# A minibinder against Betabaculovirus thymidylate kinase

The target is thymidylate kinase from Betabaculovirus, a member of the enzyme family that phosphorylates dTMP to dTDP. The site is a mostly helical surface, where leucines, methionines and tyrosines lie alongside loops bearing charged and polar residues.

Target sequence: MIIKMFFALDGVACTTKTTILKKLHKDNISQFRVHRVDFKEISDKLKLGADPALDSMLFIAYRSTYQVNKNYKNVFDREPVAGLLYRLIFLNSDEKTIEKYCTYIKMMKINRGWKSIILLPIDGQEDIVVNMMLLRNNGIDWLDPEYVRRQTKVYKIWARVMNYDVVYIDFTKNITEQQDFIITKLINLCLE

Starting binder, 63 residues: MTVEEVVEKLAEKLKDSMSDEDKELYKELVYAALKKQVDKLGEEYDLKDVLDLFEEIIDYFQN

A model of the two together, with the target as the first chain:
């Protein structure tokens, strides 16, 4: 049995994932392709909004049928399961419940063949992330440090359940150096 | 258990207010995603277990 590998950069909103992926592609155009996920675009196309649980399943199903050029290393903005993780975030699930359902997601093997790096903000920088969400102004972010804390909680547990690498972004330090470090980790992950 | 049977069971969770067209889109997408996993993983992909886990997740997420 041959399992085709897929790679993602995932994590808390506004941890500069889009910028990192654009740079990865620009600097490695002969080897890499990157795939942006726009939740609003997918939501509009699939007419999501009727039932949050079913919306999460439709998001996964849509993402799981995505086609790529196998001649390239393909890196995605988020895993398909991010829709399920965001439902846990909005439900404000406790850590025991998050671990339970992350384990169920793993057991369903819908992430079989995916490897991710998870980006989290340094603890205490939630207000910086809220300011970045405000400036992004995508109309769907809840502009509250609590939303950032909930995302961090869920993604920490998801990374632990899946044994994914976690990288903390310190927004008070040189961002470009941190982004270059993450790009190197992504390249190494894709070449294993 | 077949991919078709799993899709029909999951579709029972759909709201009656959804149009027939939207329900069919749901079934087509879920079928394609499950079929891809069955083709990729074969007998290792236990559809009954997957259905049971999906139903548990859906029941919690609908709160």
């Amino acid at each position: 049995m041959i399992i085709k590998m897929f790679f993602a950069l995932d994590g808390v909103a506004c941890t500069t994932k889009t910028t990192i992926l654009k740079k990865l592609h620009k600097d490695n155009i002969s080897q890499f392709r990157v795939h942006r996920v726009d939740f609003k675009e997918i939501s509009d196309k699939l007419k999501l909004g009727a039932d949050p649980a079913l919306d999460s399943m439709l998001f996964i199903a849509y993402r799981s049928t995505y086609q790529v050029n196998k001649n390239y290393k393909n890196v995605f903005d988020r895993e398909p399961v991010a829709g399920l993780l965001y439902r846990l975030i909005f439900l404000n699930s406790d850590e025991k419940t998050i671990e339970k359902y992350c384990t169920y997601i793993k057991m369903m093997k819908i992430n079989r063949g995916w490897k991710s790096i998870i980006l989290l903000p340094i603890d205490g920088q939630e207000d910086i992330v809220v300011n970045m969400m405000l400036l992004r102004n995508n109309g769907i972010d809840w502009l509250d440090p609590e939303y950032v804390r909930r995302q961090t909680k869920v993604y920490k547990i998801w990374a632990r359940v899946m044994n994914y690498d976690v990288v903390y972004i310190d927004f008070t330090k040189n961002i470009t150096e941190q982004q270059d470090f993450i790009i190197t980790k992504l390249i190494n992950l894709c070449l294993e | 258990m077949t991919v078709e049977e799993v899709v029909e069971k999951l579709a029972e969770k759909l709201k009656d207010s959804m149009s027939d067209e939207d329900k069919e889109l749901y079934k087509e997408l879920v079928y394609a995603a499950l079929k891809k996993q069955v083709d990729k993983l074969g007998e290792e992909y236990d559809l009954k277990d997957v259905l049971d886990l999906f139903e548990e997740i859906i029941d919690y997420f609908q709160n």

All structures here are computer models, and every effect on binding is predicted from them rather than measured. Each mutant carries one mutation in the best design so far and is compared with that design.

## The end of helix 3 and the start of helix 2

The first mutation, Y60Q in binder helix 3, gives a predicted loss. The tyrosine lies against target L91, T97 and Y101 and hydrogen bonds to S93, a setting suited to a broad ring with a polar tip. The glutamine cannot be placed reliably, so we can only infer that the ring is missed. Y60 stays.

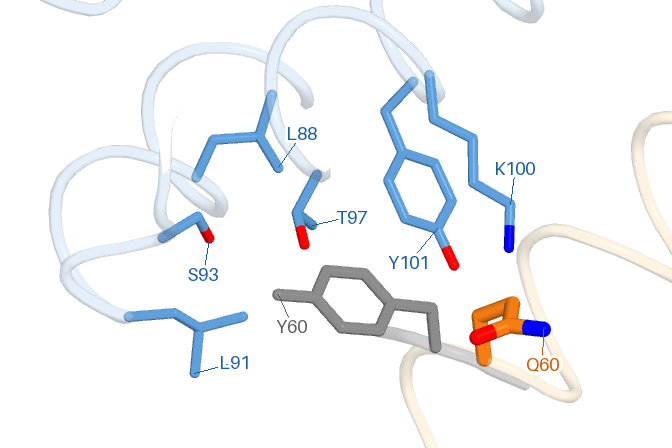
Binder Y60Q, with the old side chain in gray, the new one in orange, and target residues including L91, S93, T97 and Y101 in blue. Only one of the repeated predictions is pictured each time, with dashes for its possible hydrogen bonds; the text goes by what most predictions agree on, which may be fewer bonds.

D22Q, early in helix 2, brings a large predicted gain. The aspartate only grazes target K47, whereas the glutamine rests against it and hydrogen bonds to the backbone of target L46 and K47. Glutamine is one methylene longer and can donate hydrogen bonds, which probably explains the better fit.

Nearby, binder S17 picks up target D51 and binder M18 meets target L54, while binder K15, L29 and I57 each give up a contact. This mutant becomes the best design so far.

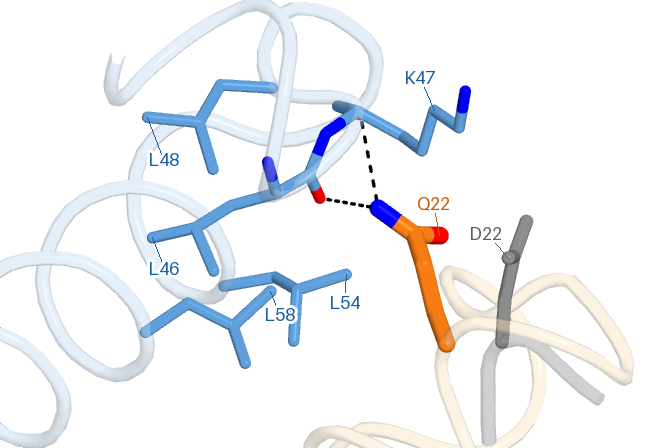
Binder D22Q beside target L46, K47, L48, L54 and L58.

## Around the loop between helices 2 and 3

Removing a hydroxyl from the binder loop with Y45F produces a predicted loss. The phenylalanine keeps the tyrosine's contact with target K109 and adds I110, and some new packing appears elsewhere. However, binder K40 loses its hydrogen bond to the backbone of target R112, binder E44 loses its backbone hydrogen bond to target K109, and binder L53 leaves target M107. In this design those costs seem to outweigh the added packing, and the mutation is set aside.

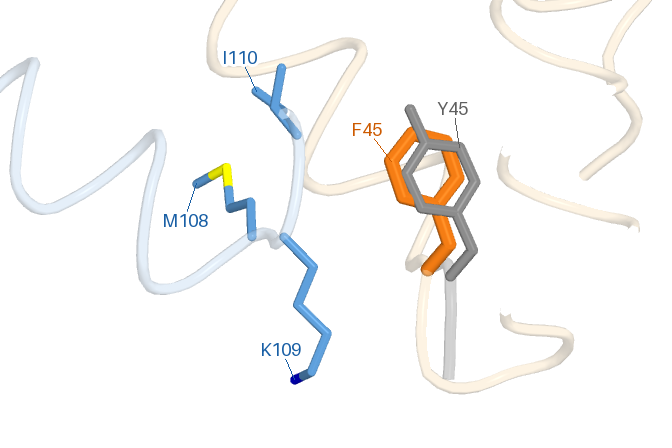
Binder Y45F with target M108, K109 and I110.

K40I, late in helix 2, leaves predicted binding essentially unchanged. The lysine's hydrogen bond to the backbone of target R112 goes, and the isoleucine only brushes target M1 and I3. Binder E44 also loses its salt bridges to target K109 and R112. These polar links may be worth little, as is common where water competes for them. The design keeps K40.

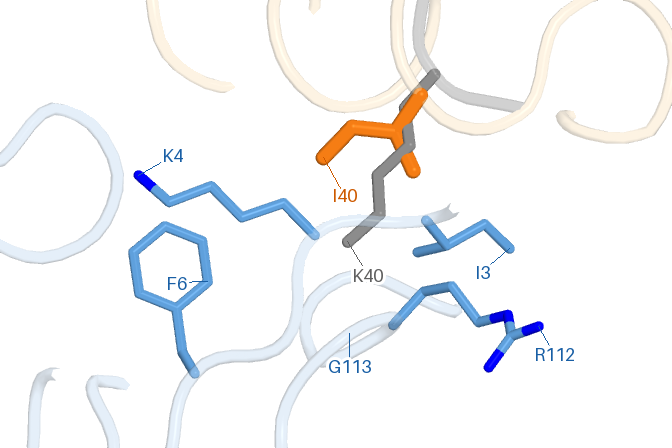
Binder K40I near target I3, K4, F6, R112 and G113.

## The central helical face

With F54L in helix 3 we get a predicted gain. The phenylalanine touches target M57, M108 and I110, and the leucine retains just the methionines. The contacts alone do not explain the improvement, though a smaller aliphatic side chain may settle more easily here. F54L is carried forward with D22Q.

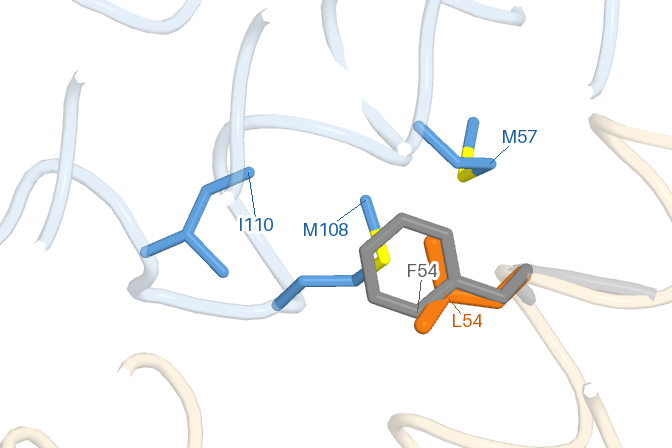
Binder F54L with target M57, M108 and I110.

F61S, near the end of the same helix, causes a large predicted loss. The ring sits among target A53, S56, L84, R87 and L88. Serine preserves the backbone hydrogen bond to R87 and still touches A53 and R87, but no longer reaches S56 or the leucines. The likely cost is an underfilled hydrophobic pocket, and a new contact between binder E21 and target K47 does not make up for it.

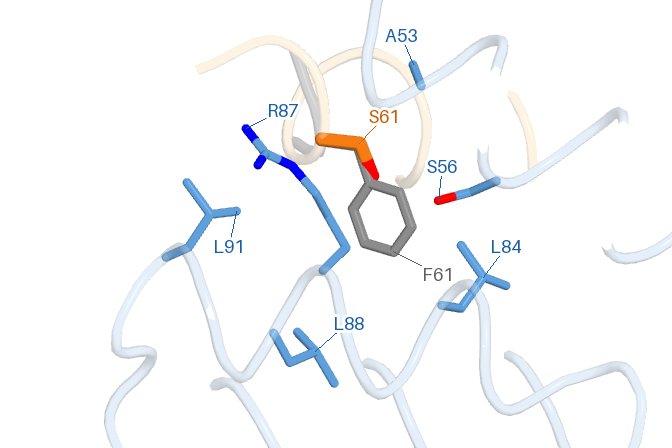
Binder F61S among target A53, S56, L84, R87, L88 and L91.

In the middle of helix 2, A33H comes out as a predicted loss. Like alanine, the histidine contacts target A61, and it also touches and hydrogen bonds to target S64. Yet one turn along, binder Q37 loses its hydrogen bond to the backbone of target K109. The bulkier residue appears to make its new bond at the expense of a more useful one, and A33 is retained.

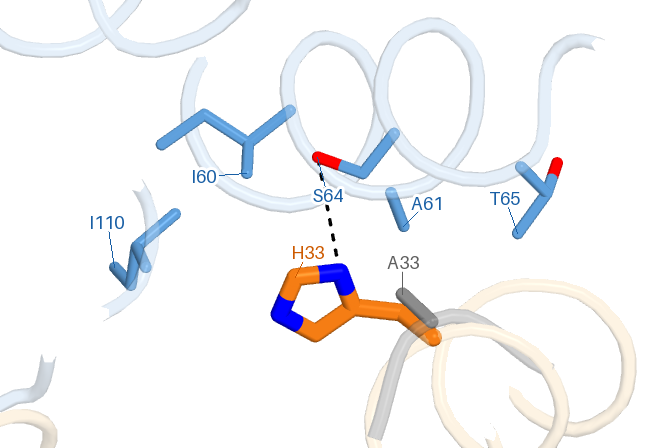
Binder A33H facing target I60, A61, S64, T65 and I110.

I58L exchanges one isomer for another in helix 3, and the result is a large predicted loss. Both side chains contact target A53 and M57, so the partners offer no explanation. Perhaps the β-branched shape of isoleucine matters to the local fit. Even a swap that conserves size and chemistry can be costly in the model.

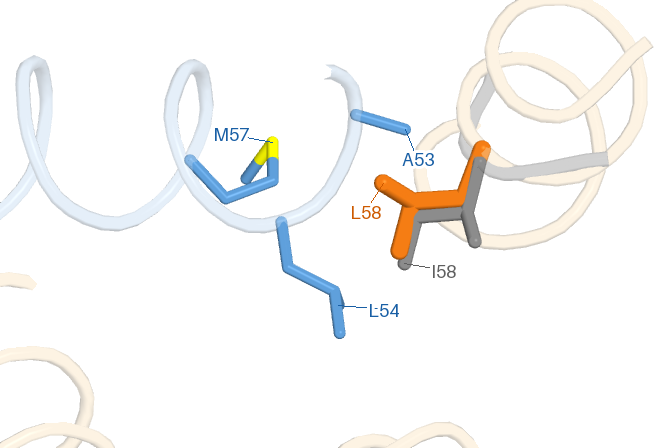
Binder I58L next to target A53, L54 and M57.

## The polar rim

Shortening an acid in the binder loop with E44D makes no appreciable difference to the prediction. Aspartate keeps the backbone hydrogen bond to target K109 but drops the salt bridges to K109 and R112. K40I sheds the same bridges with similarly little effect, which strengthens the inference that they are dispensable. E44 remains.

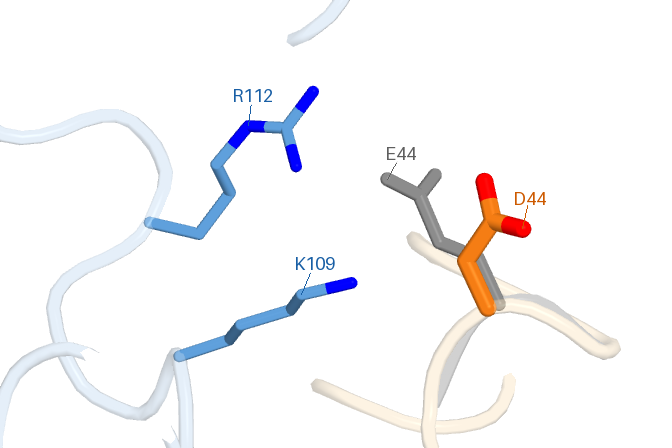
Binder E44D with target K109 and R112.

Back in helix 2, Q22M leads to a large predicted loss. Methionine has roughly glutamine's reach but lacks its amide, so the hydrogen bonds to the backbone of target L46 and K47 disappear. Only glancing contacts with target L46, K47 and L54 remain. Since aspartate and methionine both fare far worse than glutamine, this position seems to need length and hydrogen bonding together.

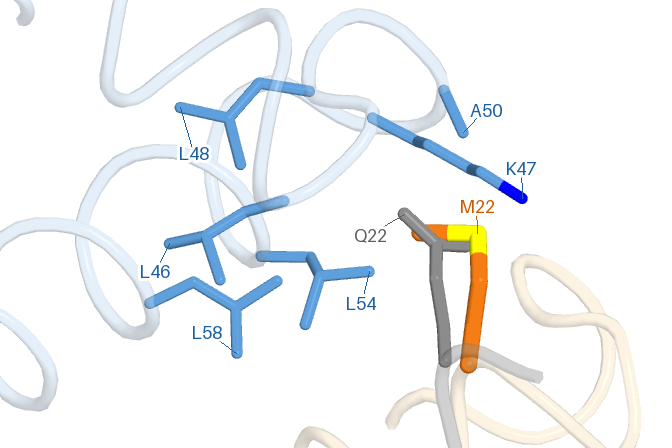
Binder Q22M beside target L46, K47, L48, A50, L54 and L58.

For E56W in helix 3, the predicted loss is large. The glutamate forms a salt bridge with target K100 and lies against target Y104, to which it also hydrogen bonds. The tryptophan's position is too uncertain to interpret, but it removes the charge and adds considerable bulk, and either could be responsible. The glutamate stays.

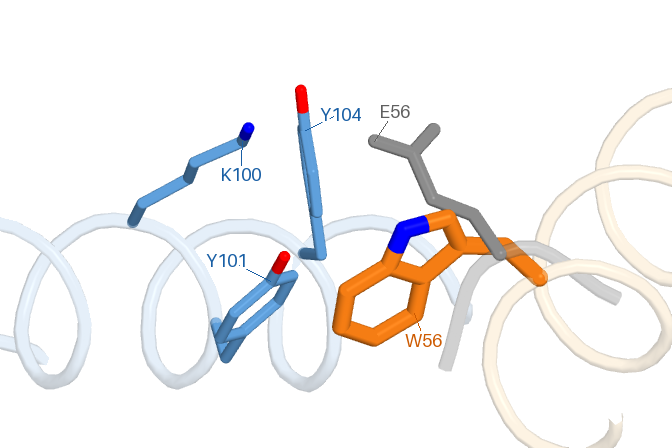
Binder E56W opposite target K100, Y101 and Y104.

## The binder loops and their helical neighbours

Y45F, now made in the design carrying F54L, yields a predicted gain. Here the tyrosine contacts target K109 and hydrogen bonds to the backbone of target M108. Phenylalanine gives up that bond and lies against target K109 and I110. Binder L41 loses contact with target K109, and binder I57 with target M108, but this time the backbone hydrogen bond of binder E44 survives.

The two Y45F mutants differ only at binder position 54, so that residue decides the predicted effect. Binder F54 touches target I110 and its leucine replacement does not, which may leave room for F45 to approach I110 without disturbing the loop. Y45F joins the best design so far.

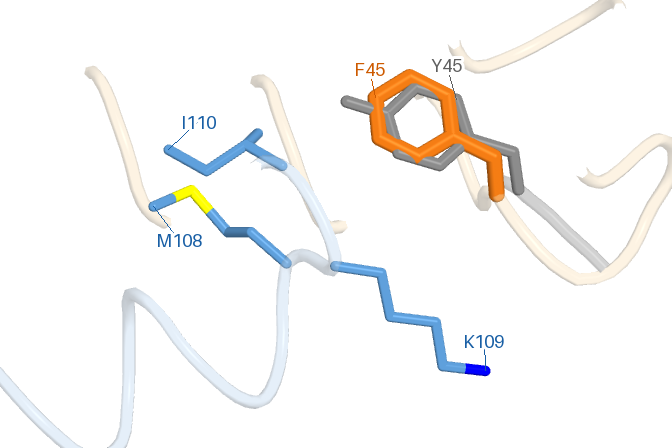
Binder Y45F in the F54L background, with target M108, K109 and I110.

A predicted loss follows from Q37D in helix 2. Glutamine hydrogen bonds to the backbone of target K109, while aspartate merely skims target I110. The shorter acid presumably lacks the reach or the donor group that the bond requires. A33H loses the same bond and also fares worse, which supports its importance.

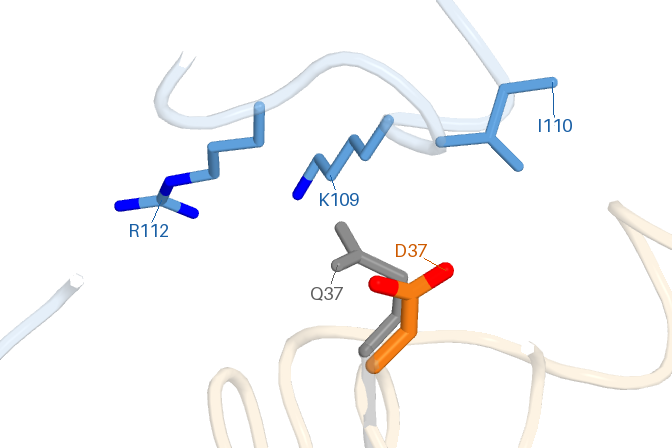
Binder Q37D near target K109, I110 and R112.

M18F, in the loop after helix 1, is about neutral in the prediction. Methionine and phenylalanine both rest on target L54, and the ring finds no further partner. Either hydrophobic side chain seems adequate, and the design keeps M18.

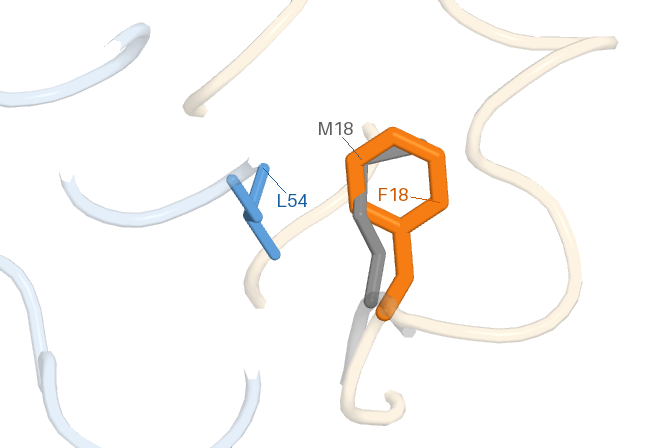
Binder M18F with target L54.

L53V in helix 3 registers a predicted loss. Leucine spans target Y104, M107 and M108, and the shorter valine misses M107. Farther along the helix, binder I57 parts from target Y104 and binder F61 from target L88. The smaller side chain thus appears to loosen packing well beyond its own position, and L53 stays.

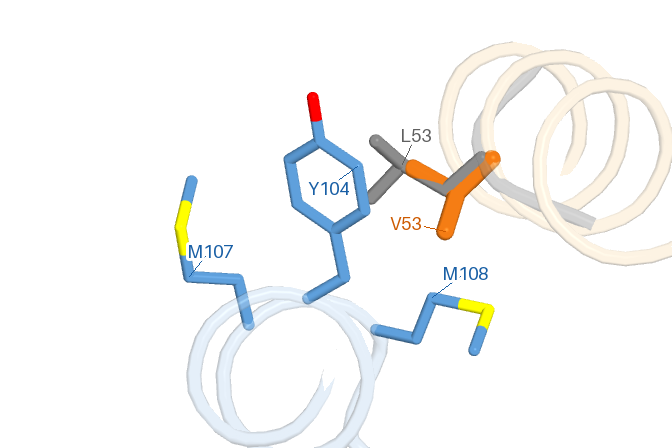
Binder L53V with target Y104, M107 and M108.

## The interface as a whole

The best design overall carries D22Q, Y45F and F54L. It shows a large predicted gain over the starting binder, and its interface is modelled with confidence.

Its sequence: MTVEEVVEKLAEKLKDSMSDEQKELYKELVYAALKKQVDKLGEEFDLKDVLDLLEEIIDYFQN

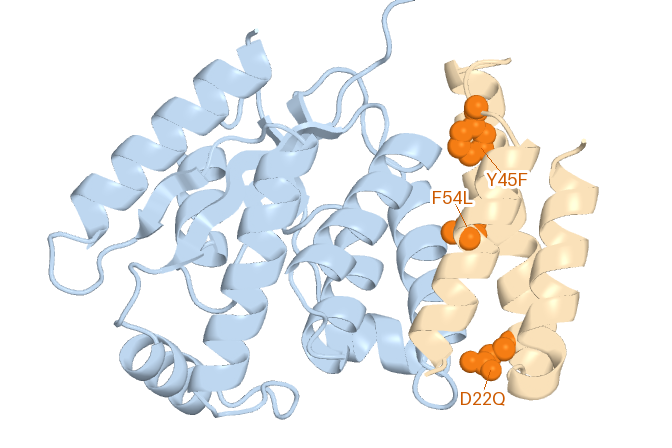
The whole final complex, with the target in pale blue, the binder in pale orange, and side chains that differ from the start as orange spheres.

The predictions favor a largely hydrophobic face on binder helix 3. They want F61 in the pocket by target L84, R87 and L88, Y60 reaching target S93, and L53 spanning target Y104, M107 and M108. Shape counts too: isoleucine is preferred to leucine at binder position 58, and leucine to phenylalanine at 54. Phenylalanine at 45 is favored only once that leucine is present.

Around this face, the predictions favor glutamines at binder positions 22 and 37, where they hydrogen bond to the target backbone, and glutamate at 56, beside target K100 and Y104. Binder positions 18, 40 and 44 tolerate the substitutions tried. The changes to avoid are replacing the aromatics at 60 and 61 with smaller polar residues, shortening L53, removing the amide at 22 or 37, and putting a bulky ring at 33 or 56.